# Antibody variants against a Cytophagales plasmid stabilization system protein

The target was a plasmid stabilization system protein from Cytophagales: MSYNFRYSEEAEIDIFDSYLFYERKKLGLGEDFLVELEYAKRAILISPFTYRVVFKNKVRVFIIQRFPYSLYYIINGSNVDVISVFNTNQNPTKWKERLG

The starting antibody Fv, with heavy (HC) and light (LC) chains each numbered sequentially, was: VH: QVQLVESGGGVVRPGRSLRLSCAASGFTLTSYYMNWVRQAPGKGLEWVAYIVGESGYKYYRDSVKGRFTISRDDSKNTLYLQMNSLRTEDTAVYYCARSARSLAQALESTEKVGVWGLGTTVTVSS VL: DIVMTQSPLSLSVTPGEPASISCRSSQSLSLLTRFTALDWYLQKPGHSPQLLIYLASKRDSGVPDRFSGSGSGTEYTLKISRVEAEDVGVYYCMQLLFIPFTFGQGTKLEIK

Predicted starting complex, target first:
């Protein structure tokens, strides 16, 4: 079975701002961050149910190894919906409010 | 009201220094990217430098790197451009400009995102 | 450095008619998202620049809805649906994604 991988608008904002943060810290570092996101996408799509459920019995987390970030996603039918790309050093309340 | 006011421009000979100031009101400098942008007579706009919000990281265009220093005094809510070893090609109107620090800030804003000062003129000539 | 190329460099428009200005970047300004740090500015004669459009398509506060921006990747467009006399000036695109930030060379808009 194949899944559609989608970022919510809020997750896209997270990605954009995280790219800017890293790229402006060191040229090329933002691109490395995007590569890590692509690895995460591929890993999740191979086995969407493998990663831990961490919130409301449906939100799963993929931990990025190289950066202090995680992808928070849910599985809706044939869709993998990423609701947050979150800096693990920040208050998780910020992304939990996105779950509607 | 949000406002930026530049000062410190003048006429100087090559090799001399000037310090430009930009007084901000109606917002806190550390909440935005702050930029210097210049415009030579009859020419287009050229980005010079910026300073990043809270972090204070500074970036410069290559032609001014090592000669110009952007800084700010948060207690005075004032941005500065120290210009050393001035050259005739540095002749321009210098604008202070704010831009959004992040996409989230830009999308959430109900007020003006971009604000520019009126400019201050720097002339470098013999 | 990212080169921003505007077209046309000069534009003469009859009042009430539409105008369109394009801006091409030497590299894609699109990331994994639909959002791009691409601004449009107007510099009226004798004035400092003012922001019209940010994020390629969002109008700044107080900008008339006859101004619209669109585009992605390397191609961006500013449109004015009905040009008015107050729209005279030089229009600049600017990318704010890659350091150093760079402007297009400008498009002068005049009224016929």
């Amino acid at each position: 079975m194949s899944y559609n991988f989608r970022y919510s608008e809020e997750a896209e904002i997270d990605i954009f701002d995280s790219y800017l943060f890293y790229e402006r810290k060191k040229l090329g570092l933002g691109e490395d961050f995007l590569v890590e996101l692509e690895y995460a996408k591929r890993a999740i799509l191979i086995s969407p149910f493998t990663y831990r459920v961490v919130f409301k019995n449906k939100v799963r987390v993929f931990i990025i190894q190289r950066f202090p970030y995680s992808l928070y996603y849910i599985i809706n039918g044939s869709n993998v919906d990423v609701i947050s790309v979150f800096n693990t050093n920040q208050n998780p309340t910020k992304w939990k409010e996105r779950l509607g | 009201q949000v406002q930026l006011v530049e000062s410190g421009g003048g006429v100087v000979r090559p090799g001399r220094s000037l310090r430009l100031s930009c007084a901000a009101s109606g917002f806190t400098l550390t909440s935005y990217y702050m930029n210097w942008v210049r415009q030579a007579p009859g020419k287009g706009l050229e980005w010079v430098a910026y300073i990043v919000g809270e972090s204070g990281y500074k970036y410069y265009r290559d032609s001014v790197k090592g000669r110009f220093t952007i800084s700010r005094d948060d207690s005075k809510n004032t941005l500065y451009l120290q210009m050393n070893s001035l050259r005739t090609e540095d002749t321009a109107v210098y604008y202070c400009a704010r831009s959004a620090r992040s996409l989230a800030q830009a999308l959430e804003s109900t007020e003006k995102v971009g604000v520019w000062g009126l400019g201050t003129t720097v002339t470098v000539s013999s | 450095d990212i080169v921003m190329t505007q077209s046309p460099l000069s534009l003469s428009v009859t009042p009430g008619e539409p105008a369109s200005i394009s801006c091409r970047s030497s590299q894609s300004l699109s990331l994994l998202t639909r959002f791009t740090a691409l601004d449009w500015y107007l510099q009226k004669p004798g004035h400092s620049p003012q922001l019209l459009i940010y994020l390629a398509s969002k109008r700044d506060s107080g900008v008339p809805d006859r101004f619209s921006g669109s585009g992605s990747g390397t191609e961006y467009t500013l449109k004015i649906s009905r040009v008015e006399a107050e729209d005279v000036g030089v229009y600049y695109c600017m990318q704010l994604l890659f350091i150093p930030f760079t402007f297009g060379q400008g498009t002068k808009l005049e009224i016929k």

All structures and effects on binding described here were computed predictions, presumably reasonable but not measured.

## 1. HC Ala104Arg

HC Ala104, in CDR-H3, hydrogen-bonded to target Asp17 through its backbone. Once Ala104Arg was introduced, the predicted interaction strengthened, and this variant became the working design.

Arginine kept the backbone bond, lay against target Ile13 and formed salt bridges with target Glu10 and Asp14. Pairing with these acids probably outweighed the nearby positive charge of target Arg98.

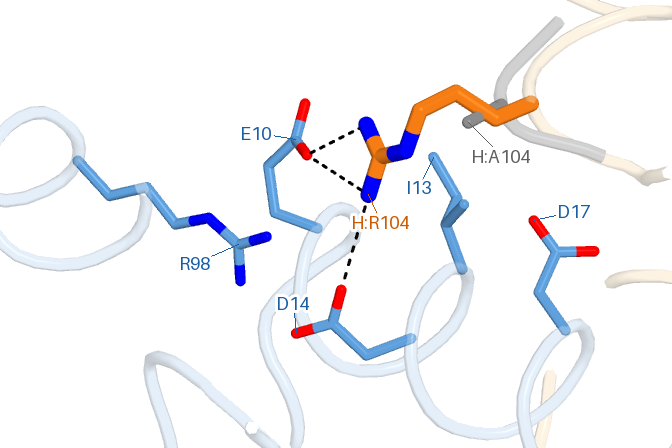
HC Ala104Arg, with the old side chain gray, the new one orange, and target Glu10, Ile13, Asp14, Asp17 and Arg98 blue. Each close-up shows one of several predicted models, with close polar atoms joined by dashes; the discussion ignores those that don't recur across predictions.

## 2. LC Ile99Leu

LC Ile99, in CDR-L3, rested against target Leu27. Placed in the working design, Ile99Leu seemed inconsequential for predicted binding and was not kept. Leucine preserved the contact, suggesting that either hydrophobic isomer fitted.

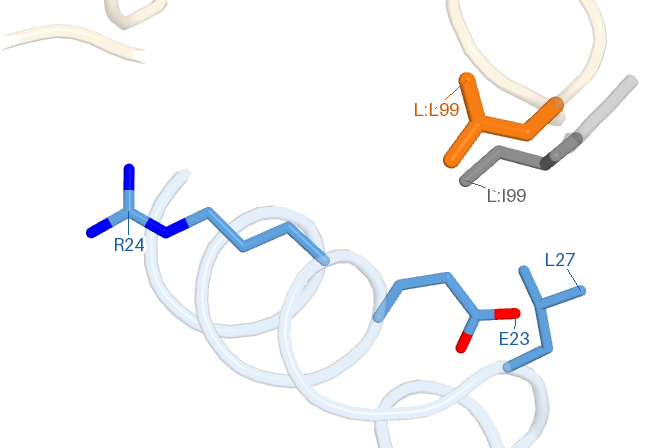
LC Ile99Leu beside target Glu23, Arg24 and Leu27.

## 3. HC Arg104Pro

HC Arg104 paired with target Glu10 and Asp14, while its backbone bonded to Asp17. Arg104Pro was a large loss for predicted binding and was discarded.

The variant could not be placed reliably on the target. Proline lacks both a charge and a backbone NH, and restricts loop shape, so it may have disrupted all these interactions.

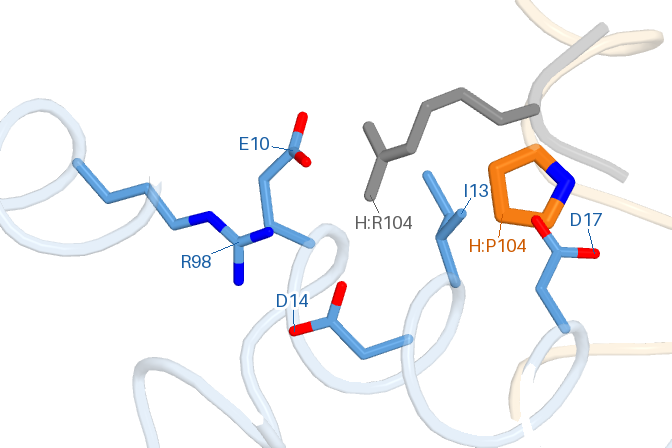
HC Arg104Pro, overlaid on the earlier pose, with target Glu10, Asp14 and Asp17.

## 4. HC Ser55Glu

HC Ser55, in CDR-H2, had no consistent contact with the target. With Ser55Glu in place, the modelled interaction strengthened, and the change was carried forward.

Glutamate made no lasting contact either, although the backbone of HC Arg101 gained a hydrogen bond to target Arg24. Any effect was probably indirect.

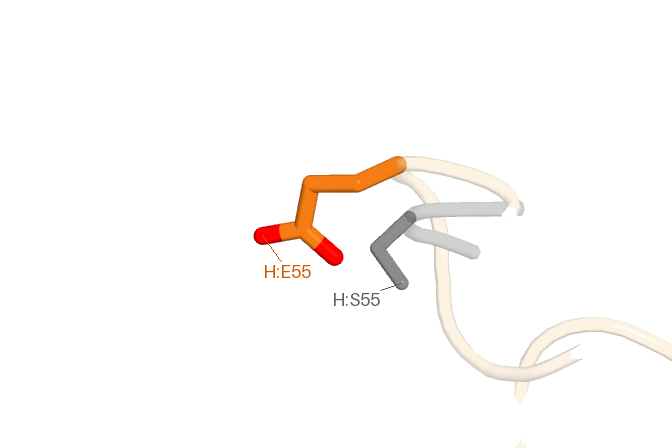
HC Ser55Glu, with no target residue near enough to draw.

## 5. HC Arg104Asp

HC Arg104 still bridged target Glu10 and Asp14 and touched Ile13. Arg104Asp appeared unfavorable to predicted binding, so arginine stayed.

Only the backbone bond to target Asp17 survived. A short, negative side chain presumably could neither reach across this patch nor complement its charge.

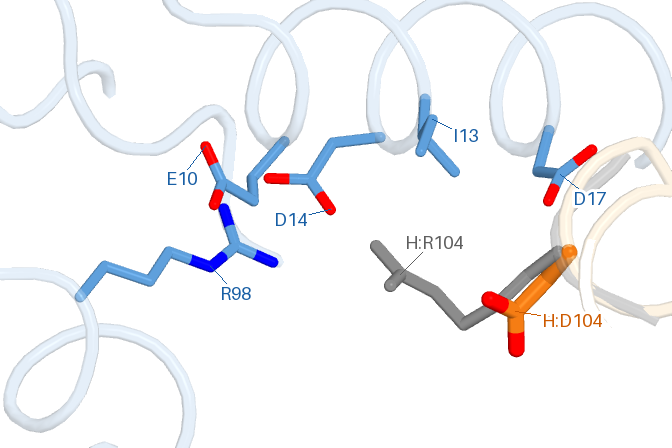
HC Arg104Asp with target Glu10, Ile13, Asp14 and Asp17.

## 6. HC Tyr57Phe, Ser102Thr and Arg104Glu

HC Tyr57, in CDR-H2, lay against target Arg24 and Lys25. In CDR-H3, HC Ser102 grazed target Asp17 and Leu20, and HC Arg104 held its salt bridges. Together, Tyr57Phe, Ser102Thr and Arg104Glu were a large loss for computed binding and were dropped.

Phenylalanine kept tyrosine's contacts, and threonine settled against target Asp17. Glutamate paired with target Lys94 but gave up the original bridges and brought like charge near Asp17. HC Tyr33 also lost its bond to target Arg24. Charge reversal was the likeliest cause, though it was not isolated.

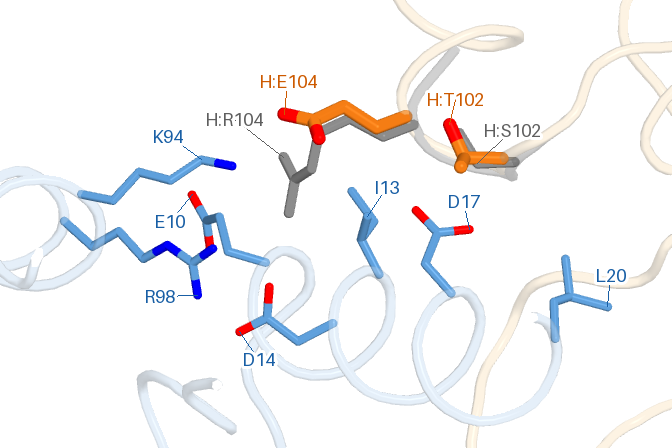
HC Arg104Glu and Ser102Thr with target Glu10, Asp14, Asp17, Leu20 and Lys94.

## 7. LC Phe98His

LC Phe98, in CDR-L3, leaned on target Tyr19. After Phe98His, the predicted interaction persisted essentially unaltered, and phenylalanine stayed. Histidine hydrogen-bonded to that tyrosine, perhaps an even trade for the nonpolar contact.

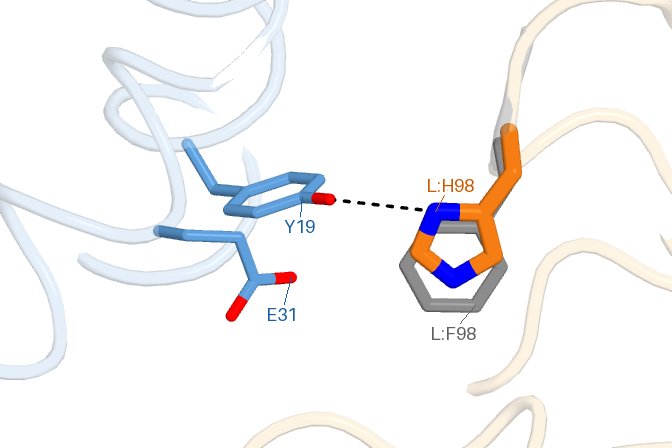
LC Phe98His near target Tyr19 and Glu31.

## 8. HC Ser102Thr

HC Ser102 only brushed target Asp17 and Leu20. On its own, Ser102Thr seemed immaterial to modelled binding and was not adopted.

Threonine, larger by a methyl group, made fuller contact with target Asp17. Its neutrality here suggested that the loss in variant 6 involved the other changes.

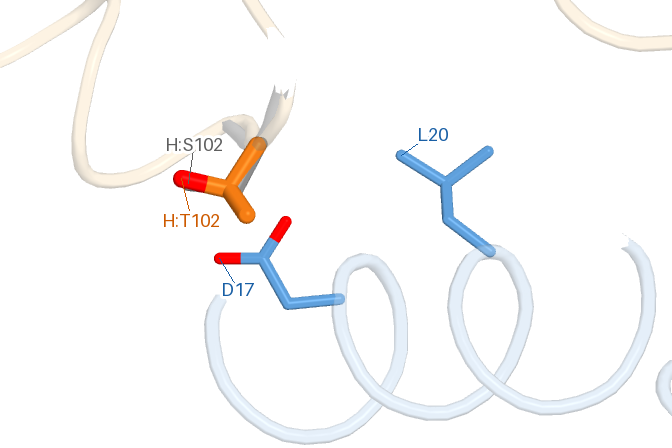
HC Ser102Thr beside target Asp17 and Leu20.

## 9. HC Tyr33Thr, Tyr57Arg and Tyr59Leu

These tyrosines surrounded target Arg24. HC Tyr33, in CDR-H1, hydrogen-bonded to it, HC Tyr57 touched it and target Lys25, and HC Tyr59 bonded to its backbone while also contacting target Leu27. The combination of Tyr33Thr, Tyr57Arg and Tyr59Leu was predicted to be binding-neutral and was not kept.

Threonine scarcely reached target Arg24, leucine lost steady contact, and arginine kept its predecessor's contacts despite the like charge of target Lys25. The aromatic rings thus seemed dispensable.

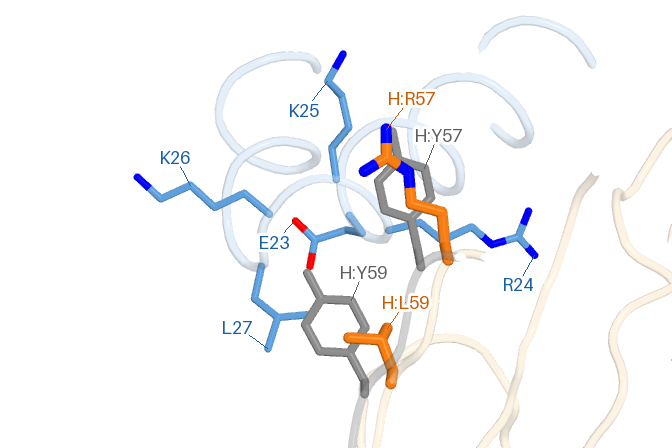
HC Tyr59Leu and Tyr57Arg with target Arg24, Lys25 and Leu27.

## 10. HC Tyr33Leu

HC Tyr33 still hydrogen-bonded to target Arg24. Once Tyr33Leu was made, the computed interaction grew stronger, and leucine entered the working design.

Leucine lost the bond and only skimmed that arginine. The contacts did not explain the gain, a reminder that a hydrogen bond need not be worth preserving.

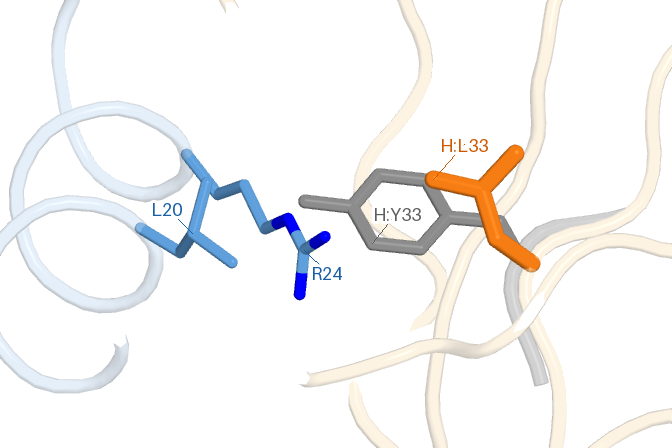
HC Tyr33Leu near target Leu20 and Arg24.

## 11. HC Val52Lys, HC Arg104Val and LC Leu97Tyr

HC Val52, in CDR-H2, touched target Arg24, and HC Arg104 bridged target Glu10 and Asp14. LC Leu97, in CDR-L3, sat against target Phe16 and Tyr19. Jointly, Val52Lys, Arg104Val and Leu97Tyr appeared strongly unfavorable to predicted binding and were rejected.

No dependable model of the complex emerged. Lysine might have repelled target Arg24, valine could not form salt bridges, and tyrosine might have crowded the target's rings, but their effects could not be separated.

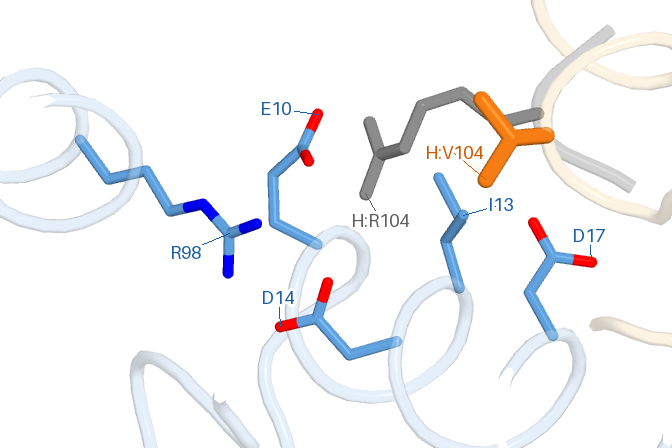
HC Arg104Val, overlaid on the earlier pose, with target Glu10, Ile13 and Asp14.

## 12. LC Arg34Tyr

LC Arg34, in CDR-L1, formed salt bridges with target Glu9 and Glu12 and a backbone hydrogen bond to the latter. Arg34Tyr was binding-neutral in the prediction, and arginine stayed.

Tyrosine retained only the backbone bond. These salt bridges apparently mattered less than those of HC Arg104.

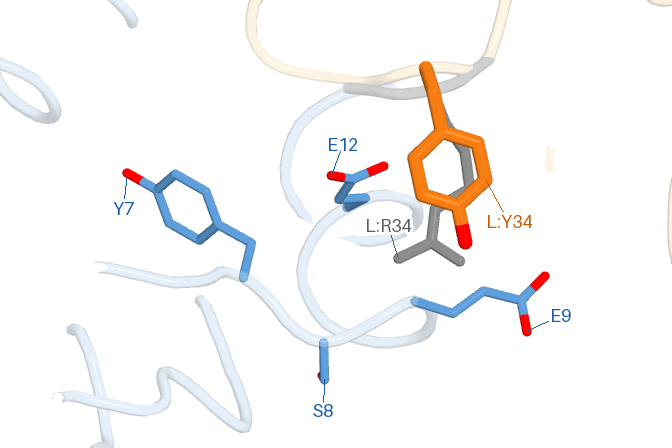
LC Arg34Tyr with target Tyr7, Ser8, Glu9 and Glu12.

## 13. LC Arg34Leu

The side chain of LC Arg34 also lay along target Glu9 and Glu12. With Arg34Leu introduced, the modelled interaction remained about the same, and the change was not kept.

Leucine touched both glutamates and preserved the backbone bond, while neighboring LC Leu32 and Thr33 altered their contacts. Again, positive charge seemed optional here.

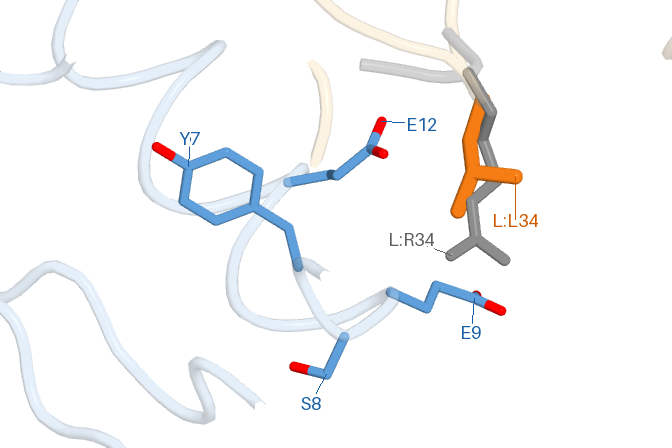
LC Arg34Leu beside target Glu9 and Glu12.

## 14. LC Phe35Tyr

LC Phe35, in CDR-L1, covered target Glu9, Glu12, Ile13 and Phe16. Phe35Tyr seemed inconsequential for computed binding, so phenylalanine remained.

Tyrosine kept those contacts and added a hydrogen bond to target Glu9, which lost its salt bridge to LC Arg34. The two effects may have cancelled.

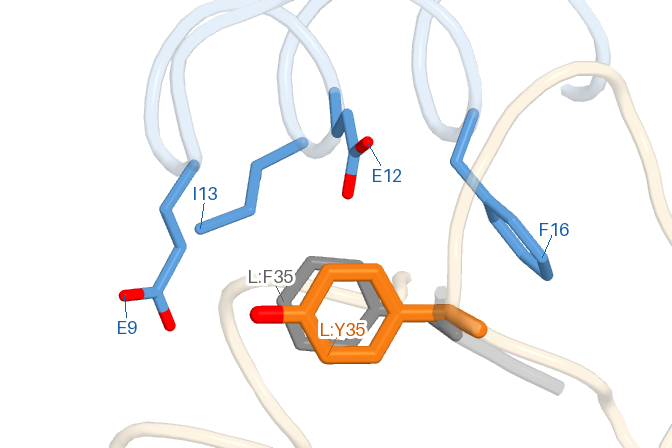
LC Phe35Tyr with target Glu9, Glu12, Ile13 and Phe16.

## 15. HC Leu103Val, LC Thr33Glu and LC Thr36Ser

HC Leu103, in CDR-H3, rested on target Ile13 and Phe16, its backbone bonded to Asp17. In CDR-L1, LC Thr33 touched target Glu12 and Ile15, and LC Thr36 grazed target Phe16. Together, Leu103Val, Thr33Glu and Thr36Ser were a gain for predicted binding, and all joined the working design.

Valine and serine preserved the earlier contacts. Glutamate traded threonine's contacts for a backbone bond to target Glu12, despite their like charges. Elsewhere, HC Tyr50 engaged target Arg24 as HC Val52 and Tyr57 released it. A subtle repositioning may have helped, but no single change could be credited.

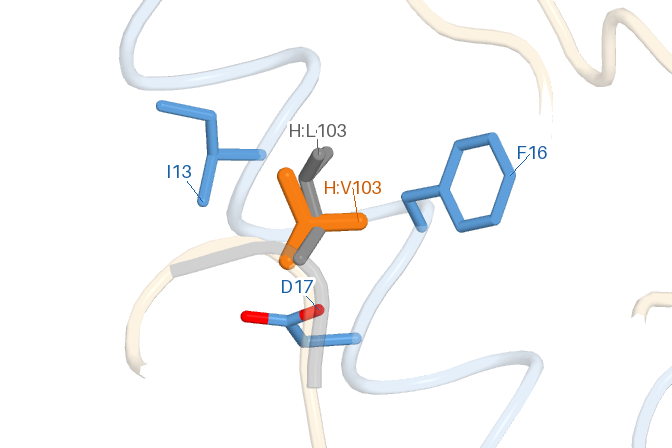
HC Leu103Val with target Ile13, Phe16 and Asp17.

## 16. LC Arg34His, Phe98Gln and Phe101Leu

LC Arg34 now paired with target Glu12 and bonded to the backbone of target Tyr7. In CDR-L3, LC Phe98 brushed target Tyr19 and Glu31, and LC Phe101 grazed target Arg24. Once Arg34His, Phe98Gln and Phe101Leu were introduced, the predicted interaction weakened, and none was kept.

Histidine hydrogen-bonded to target Glu12 but lost the salt bridge and the Tyr7 bond. Glutamine bonded to target Tyr19, leucine made no steady contact, and HC Tyr50 lost its bond to target Arg24. Removing two phenylalanines may have loosened the loops, though the cause remained unresolved.

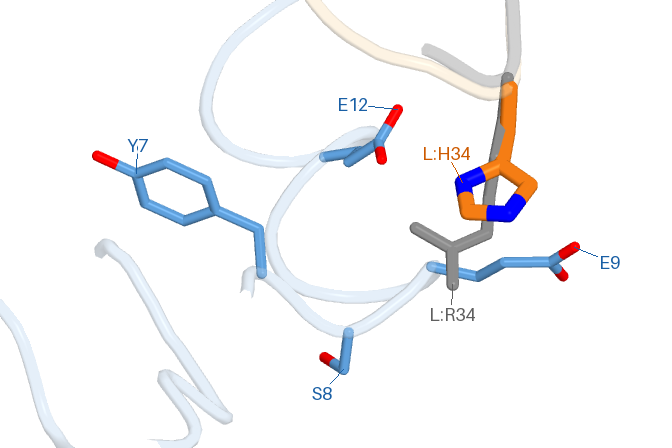
LC Arg34His with target Tyr7, Glu9 and Glu12.

## The final design and the target's preferences

Variant 15 was the best overall, with far better predicted binding than the start. It carried HC Tyr33Leu, Ser55Glu, Leu103Val and Ala104Arg, plus LC Thr33Glu and Thr36Ser.

Its sequence was: VH: QVQLVESGGGVVRPGRSLRLSCAASGFTLTSYLMNWVRQAPGKGLEWVAYIVGEEGYKYYRDSVKGRFTISRDDSKNTLYLQMNSLRTEDTAVYYCARSARSVRQALESTEKVGVWGLGTTVTVSS VL: DIVMTQSPLSLSVTPGEPASISCRSSQSLSLLERFSALDWYLQKPGHSPQLLIYLASKRDSGVPDRFSGSGSGTEYTLKISRVEAEDVGVYYCMQLLFIPFTFGQGTKLEIK

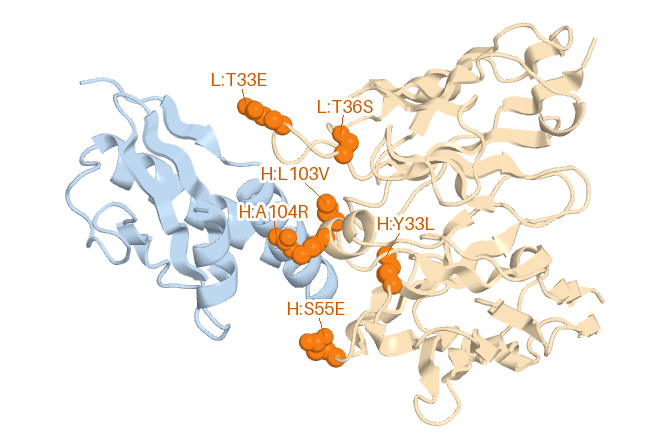
The final complex, with the target pale blue, the binder pale orange and side chains differing from the start as orange spheres.

The predictions most clearly favored arginine at HC 104, reaching target Glu10 and Asp14 while the CDR-H3 backbone bonded to Asp17. Hydrophobic side chains covered the target's helical face of Ile13, Ile15, Phe16 and Tyr19: HC Val103 and Leu107, and LC Leu31, Leu32, Phe35 and Leu97. Of these, only LC 35 was varied alone, and it accepted tyrosine.

Leucine at HC 33 and glutamate at HC 55 were also favored, for unclear reasons. LC 34 tolerated tyrosine or leucine, each retaining the backbone bond to target Glu12, and the contacts around target Arg24 allowed considerable variation.

The predictions argued chiefly against proline or an acidic residue at HC 104. More tentatively, they discouraged replacing LC Arg34, Phe98 and Phe101 together, or combining valine at HC 104 with lysine at HC 52 and tyrosine at LC 97.